Scientist: The target is a hemerythrin-like domain-containing protein from Ancylomarina: MEFSYQAPEKKVETIETYKSWDLDKLMAYIEKQYHQKIKTDINELIPPIDKVVRVHGESHPHLPAVRNLFLQLVAELNEHIKKEETIFNLIDDIKVDDNILNFELSSLAGNHLAFESVFENISELTNQFTAPEGACRTYKLVYDLLRTFNEKLNHYRELEHDVLFEKIKK

The starting design is a 70-residue minibinder: SEEVPSLLRQILRVAQRIAKRMQAQGATDAEVGRFLDGVLEVIGEARKSPTPADDARRLLRALRAQEAAM

Predicted starting complex, target first:
Amino acid sequence: MEFSYQAPEKKVETIETYKSWDLDKLMAYIEKQYHQKIKTDINELIPPIDKVVRVHGESHPHLPAVRNLFLQLVAELNEHIKKEETIFNLIDDIKVDDNILNFELSSLAGNHLAFESVFENISELTNQFTAPEGACRTYKLVYDLLRTFNEKLNHYRELEHDVLFEKIKK
Amino acid sequence: SEEVPSLLRQILRVAQRIAKRMQAQGATDAEVGRFLDGVLEVIGEARKSPTPADDARRLLRALRAQEAAM
Repeated sequence: MEFSYQAPEKKVETIETYKSWDLDKLMAYIEKQYHQKIKTDINELIPPIDKVVRVHGESHPHLPAVRNLFLQLVAELNEHIKKEETIFNLIDDIKVDDNILNFELSSLAGNHLAFESVFENISELTNQFTAPEGACRTYKLVYDLLRTFNEKLNHYRELEHDVLFEKIKK
Repeated sequence: SEEVPSLLRQILRVAQRIAKRMQAQGATDAEVGRFLDGVLEVIGEARKSPTPADDARRLLRALRAQEAAM
């Protein structure tokens, strides 16, 4: 049995490359390659999610729950991005006292744990993003898009935990 | 020209003192974090405002009053 192949993310950089960047370059990269693209991915996901819930939600009662979890995640992601971009704009001022920096970095890290937890629930409800036999194209598309979005969030978390937060602390 | 950055630094210094006093008075890390998040949110809104200096002064006055009441 073959697992679904997911194309590698379009990051042309390794972790060591990210570590070599100064903080300003890394922050601009995160805004362009994650914040902006996450907003685009959300806009791509909402219409087909709404459609599968409308068409299949009665016979597949987990689909309304998946939609609710995804919308919760969207709200939390929007708040996370807004806060992170505010911190990016004020980074030199915030680093004046490590106390504020420590609390804000903990908050950002905690958001990533919440995203992970929400997607663990979505993964359970969707049987690890496995559409039922005979599912229509839109049903399969929603599951493929959700899986890919989760992988992007995992890479986003790793970049921030392993590189960004370490650079901010210096 | 440098009024807004100077006000923002003062805001952050007062917020840091308030956070430290909250901790000394037994506030949880979650309570302190929510306070600091609120301050950063208002700073972000002030920077985008048509009157950023006035908005920053308003926040600074509110924080100084809060500190004085502690």

How does it sit?

Colleague: Its first two helices meet the target. Binder L12, L36 and I43 rest on target I100, F103 and L90, respectively, while binder D37 and E41 form salt bridges with target K83 and K82. All structures and binding effects here come from computation, not measurement.

Scientist: Binder V32 lies against target F103. How does V to I at position 32 compare with the start?

Colleague: Roughly level, as predicted. Isoleucine meets the same ring, and its extra carbon seems to add little.

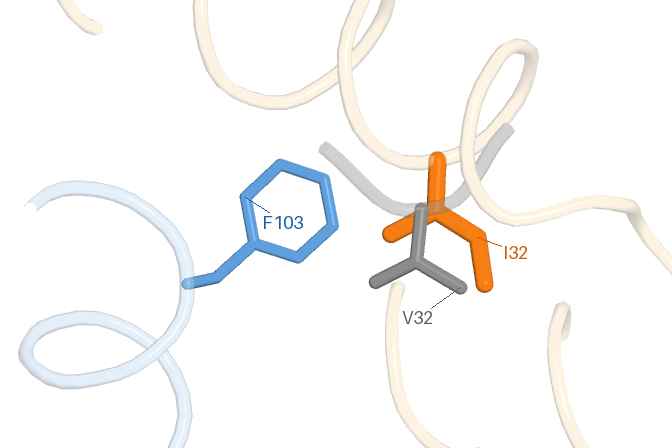
V to I at position 32 beside target F103, with the old side chain gray, the new one orange and target residues blue. Only one of the repeated predictions is pictured each time, with dashes for its possible hydrogen bonds; the text counts only contacts that most of the models share.

Scientist: Binder P5 has no lasting target contact. Does P to K at position 5 make a stronger partner?

Colleague: A much stronger one in the prediction, so it stays. Lysine lies against target D93 and I94, and binder R9 and L12 also reach I94. Its long, positive side chain probably suits this mixed greasy and acidic patch; losing proline may also help the helix.

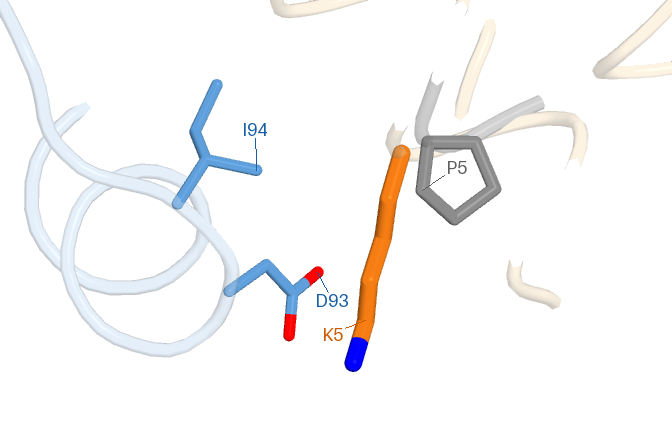
P to K at position 5, with target D93 and I94.

Scientist: Binder G33 grazes target F103 and E104, and binder G44 grazes target T86. What happens with G to E at position 33 plus G to N at position 44?

Colleague: Predicted binding decreases, so both are dropped. Glutamate gains a salt bridge to target K83 and a hydrogen bond to S107, and asparagine meets T86, but contacts with target N89, V96 and N99 disappear elsewhere. Perhaps the added bulk disturbs the fit; either swap could be responsible.

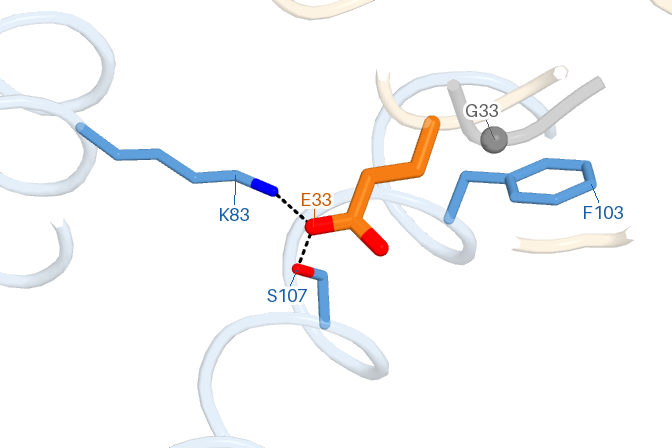
G to E at position 33, with target K83, F103 and S107.

Scientist: Binder Q16 touches target D97 and hydrogen-bonds to N99. What is the effect of Q to S at position 16?

Colleague: Favourable: modelled binding improves, and serine is kept. It hydrogen-bonds to target D97 and touches I100, suggesting that a short polar group fits this loop well.

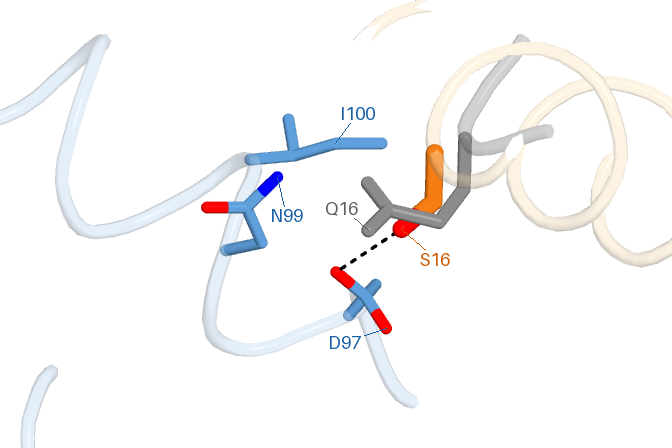
Q to S at position 16, with target D97, N99 and I100.

Scientist: Binder A19 brushes target N99, and binder D29 contacts target F103. Do A to M at position 19 and D to N at position 29 weaken binding?

Colleague: They strengthen it, by prediction, and both carry forward. Methionine spans target N99 and F103, while asparagine only skims F103. Better covering that ring or removing a charge beside it could help, but this mutant cannot separate the two.

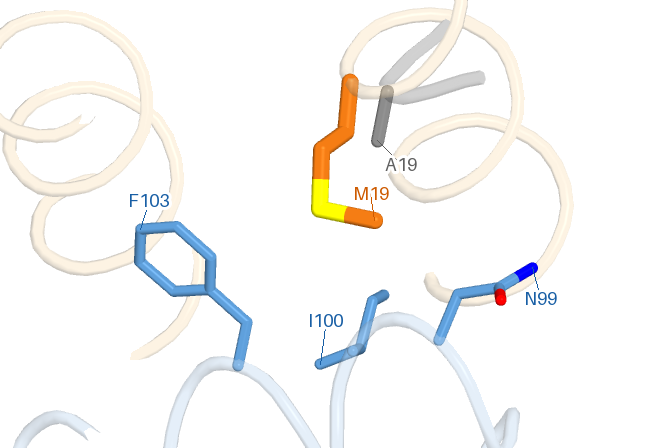
A to M at position 19, with target N99, I100 and F103.

Scientist: Binder I11 makes no consistent target contact. Tighter or looser after I to V at position 11?

Colleague: Neither is predicted, so isoleucine stays. Valine also sits clear of the target, which probably explains it.

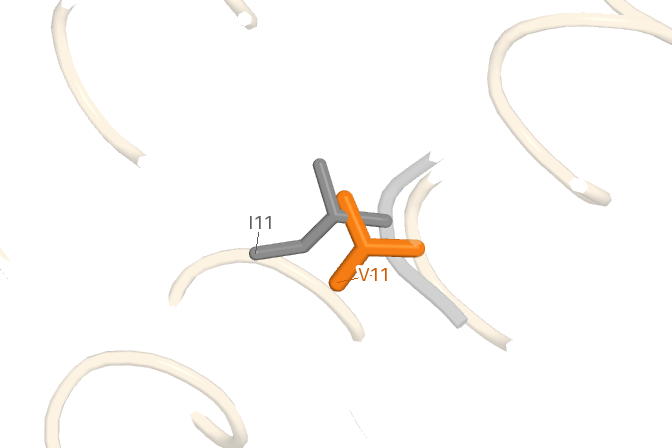
I to V at position 11, with no target residue near enough to draw.

Scientist: Binder S16 hydrogen-bonds to target D97. How does S to D at position 16 stack up against the best design so far?

Colleague: About level in the model; serine remains. Aspartate hydrogen-bonds to target N99 but puts negative charge beside D97, and those effects may cancel.

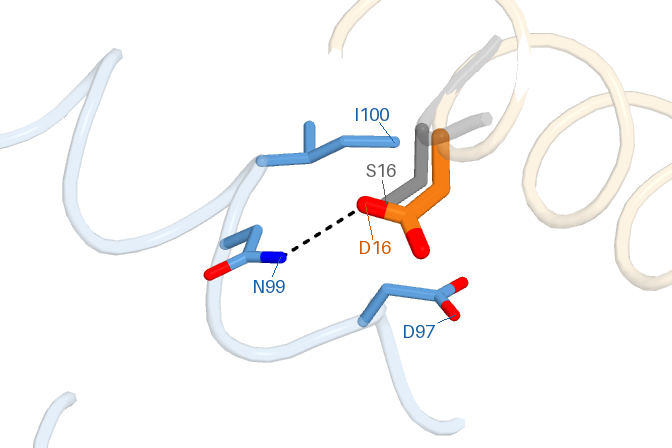
S to D at position 16, with target D97, N99 and I100.

Scientist: Binder K20 touches target N99. Binder R47 now hydrogen-bonds to target N89's backbone and forms a salt bridge with D93. Do K to L at position 20 and R to Y at position 47 give a stronger partner?

Colleague: Yes, far stronger by prediction, and both are adopted. Leucine still touches N99. Tyrosine keeps the backbone bond, hydrogen-bonds to D93 and covers target L90, which binder L8 and L12 now reach too. That hydrophobic cluster is a plausible reason, though the swaps come together.

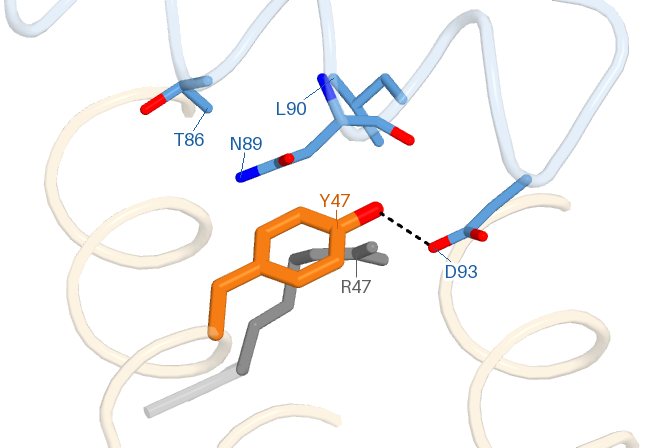
R to Y at position 47, with target T86, N89, L90 and D93.

Scientist: Binder R9 rests on target I94, and binder M19 on target N99 and F103. What follows R to W at position 9 with M to Q at position 19?

Colleague: Computed binding stays put, and neither is kept. Tryptophan still meets I94. Glutamine gives up F103 for a hydrogen bond to N99's backbone, possibly an even trade.

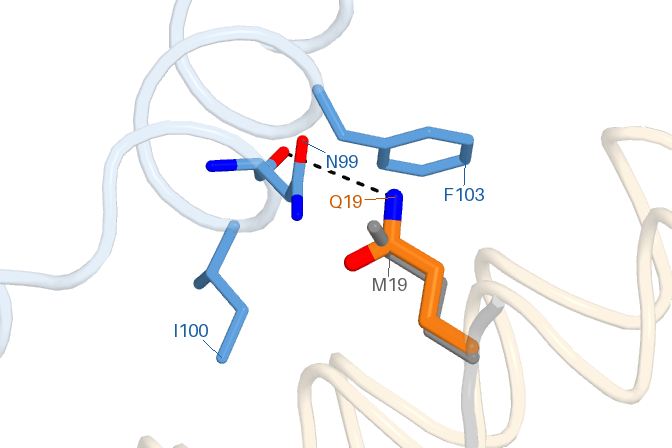
M to Q at position 19, with target N99, I100 and F103.

Scientist: Binder K5 touches target D93 and I94, while binder Y47 engages target N89, L90 and D93. How would you characterise K to Q at position 5 with Y to A at position 47?

Colleague: Unfavourable: predicted binding suffers, so neither stays. Glutamine retains lysine's contacts, but alanine loses all of tyrosine's. That points toward position 47, although the lost charge at position 5 could matter too.

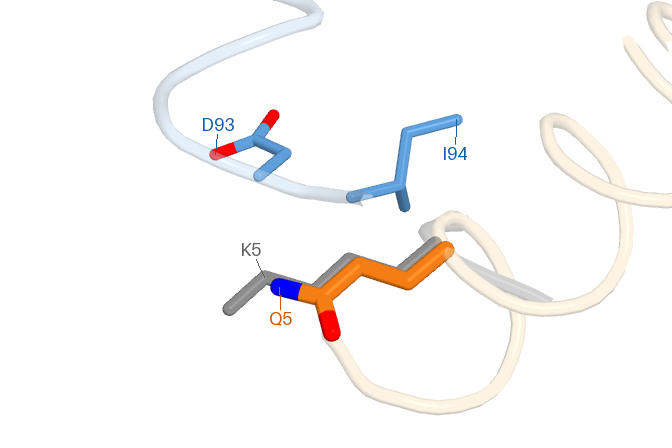
K to Q at position 5, with target D93 and I94.

Scientist: Binder D37 pairs with target K83 near E104, and binder E41 with target K82 near E79. Is binding weaker with D to A at position 37 and E to D at position 41?

Colleague: Just equivalent, the model says, so the originals remain. Aspartate preserves the K82 bridge. Alanine loses the K83 bridge but also the like charge near E104, which may compensate.

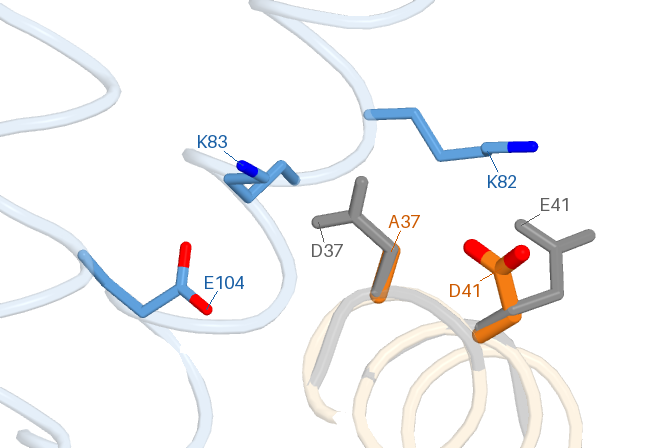
D to A at position 37 and E to D at position 41, with target K82, K83 and E104.

Scientist: Binder Y47 covers target L90 and hydrogen-bonds to N89 and D93. Tighter or looser with Y to K at position 47 alone?

Colleague: Looser in the prediction, so tyrosine stays. Lysine bonds to N89 and forms a salt bridge with D93, yet it leaves L90, as do binder L8 and L12. The ring's packing seems worth more than the charge pair.

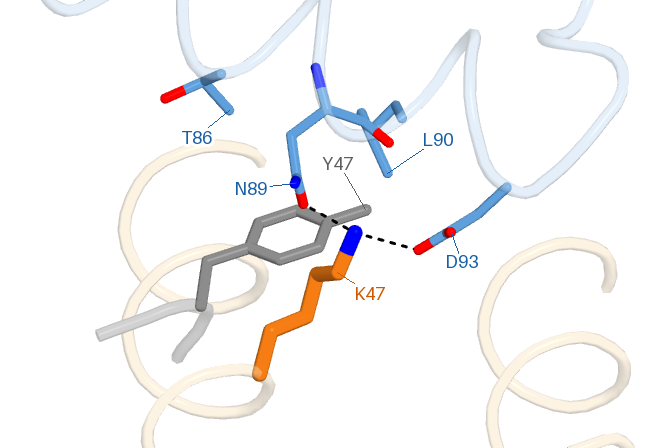
Y to K at position 47, with target T86, N89, L90 and D93.

Scientist: Binder L20 touches target N99. Where does L to I at position 20 rank?

Colleague: Roughly level with the best design so far in predicted binding; leucine stays. Isoleucine hardly reaches N99, suggesting that this contact contributes little.

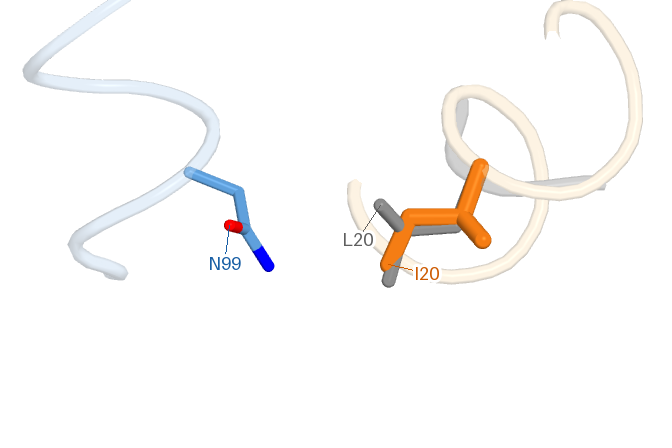
L to I at position 20, with target N99.

Scientist: Binder I43 sits against target T86 and L90. Does I to Q at position 43 make a stronger partner?

Colleague: No, it is predicted to be far weaker and is discarded. The model cannot place this mutant reliably, so its contacts are unknown. A polar amide probably suits L90's greasy surface poorly.

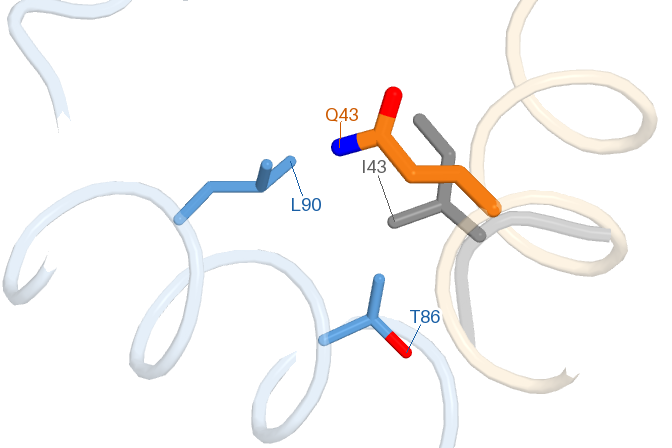
I to Q at position 43, overlaid on the earlier design's pose, with target T86 and L90.

Scientist: Binder S16 bonds to target D97, and binder Y47 to target N89 and D93. What happens with S to M at position 16 and Y to R at position 47?

Colleague: Predicted binding falls sharply, and both are rejected. Methionine loses the D97 hydrogen bond. Arginine pairs with D93 and touches target L90, but binder L8 and L12 lose L90. Both losses may contribute.

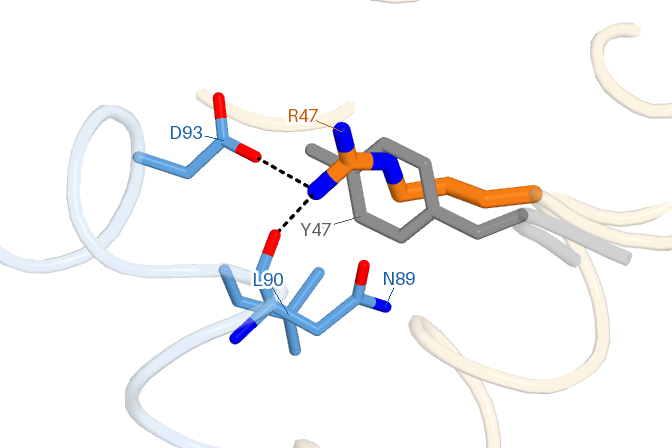
Y to R at position 47, with the old binder overlaid on the new pose, beside target N89, L90 and D93.

Scientist: Binder R9 contacts target I94. What is the effect of R to Y at position 9?

Colleague: Neutral by prediction, so arginine stays. Tyrosine also meets I94, while binder K5 and L12 shed some contacts. The contacts don't clearly explain the tie.

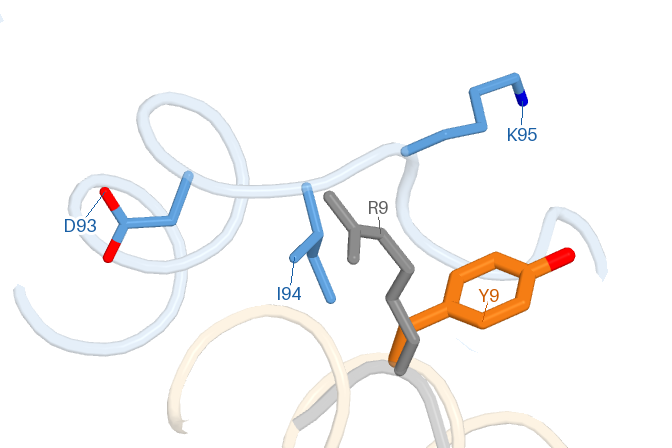
R to Y at position 9, with target D93, I94 and K95.

Scientist: Which design comes out best overall?

Colleague: The one carrying K5, S16, M19, L20, N29 and Y47. It has a confidently modelled interface and is predicted to bind far better than the start: SEEVKSLLRQILRVASRIMLRMQAQGATNAEVGRFLDGVLEVIGEAYKSPTPADDARRLLRALRAQEAAM

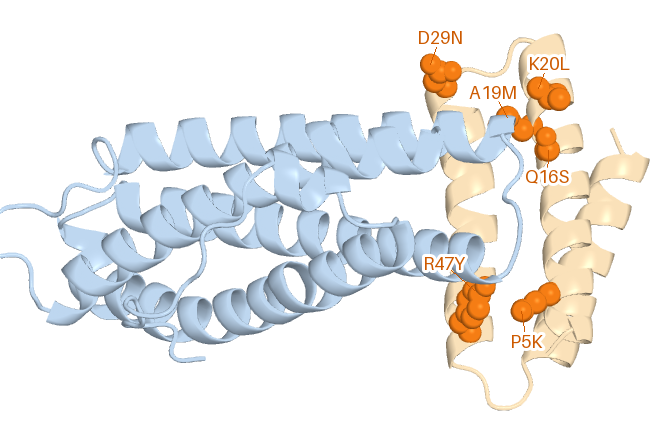
The final complex, with the target pale blue, the binder pale orange and side chains that differ from the start as orange spheres.

Scientist: So what does this target want from a binder?

Colleague: The predictions favor hydrophobic cover over target L90, from binder L8, L12, I43 and Y47, and over target I100 and F103, from binder L12, M19, V32 and L36. At binder position 47 they favor a ring that also hydrogen-bonds; at 5, lysine over proline; and at 16, a short polar side chain. Positions 9, 11 and 20 look more tolerant. They argue against glutamine at 43, enlarging both glycines at 33 and 44 together, and trading tyrosine's packing at 47 for a salt bridge.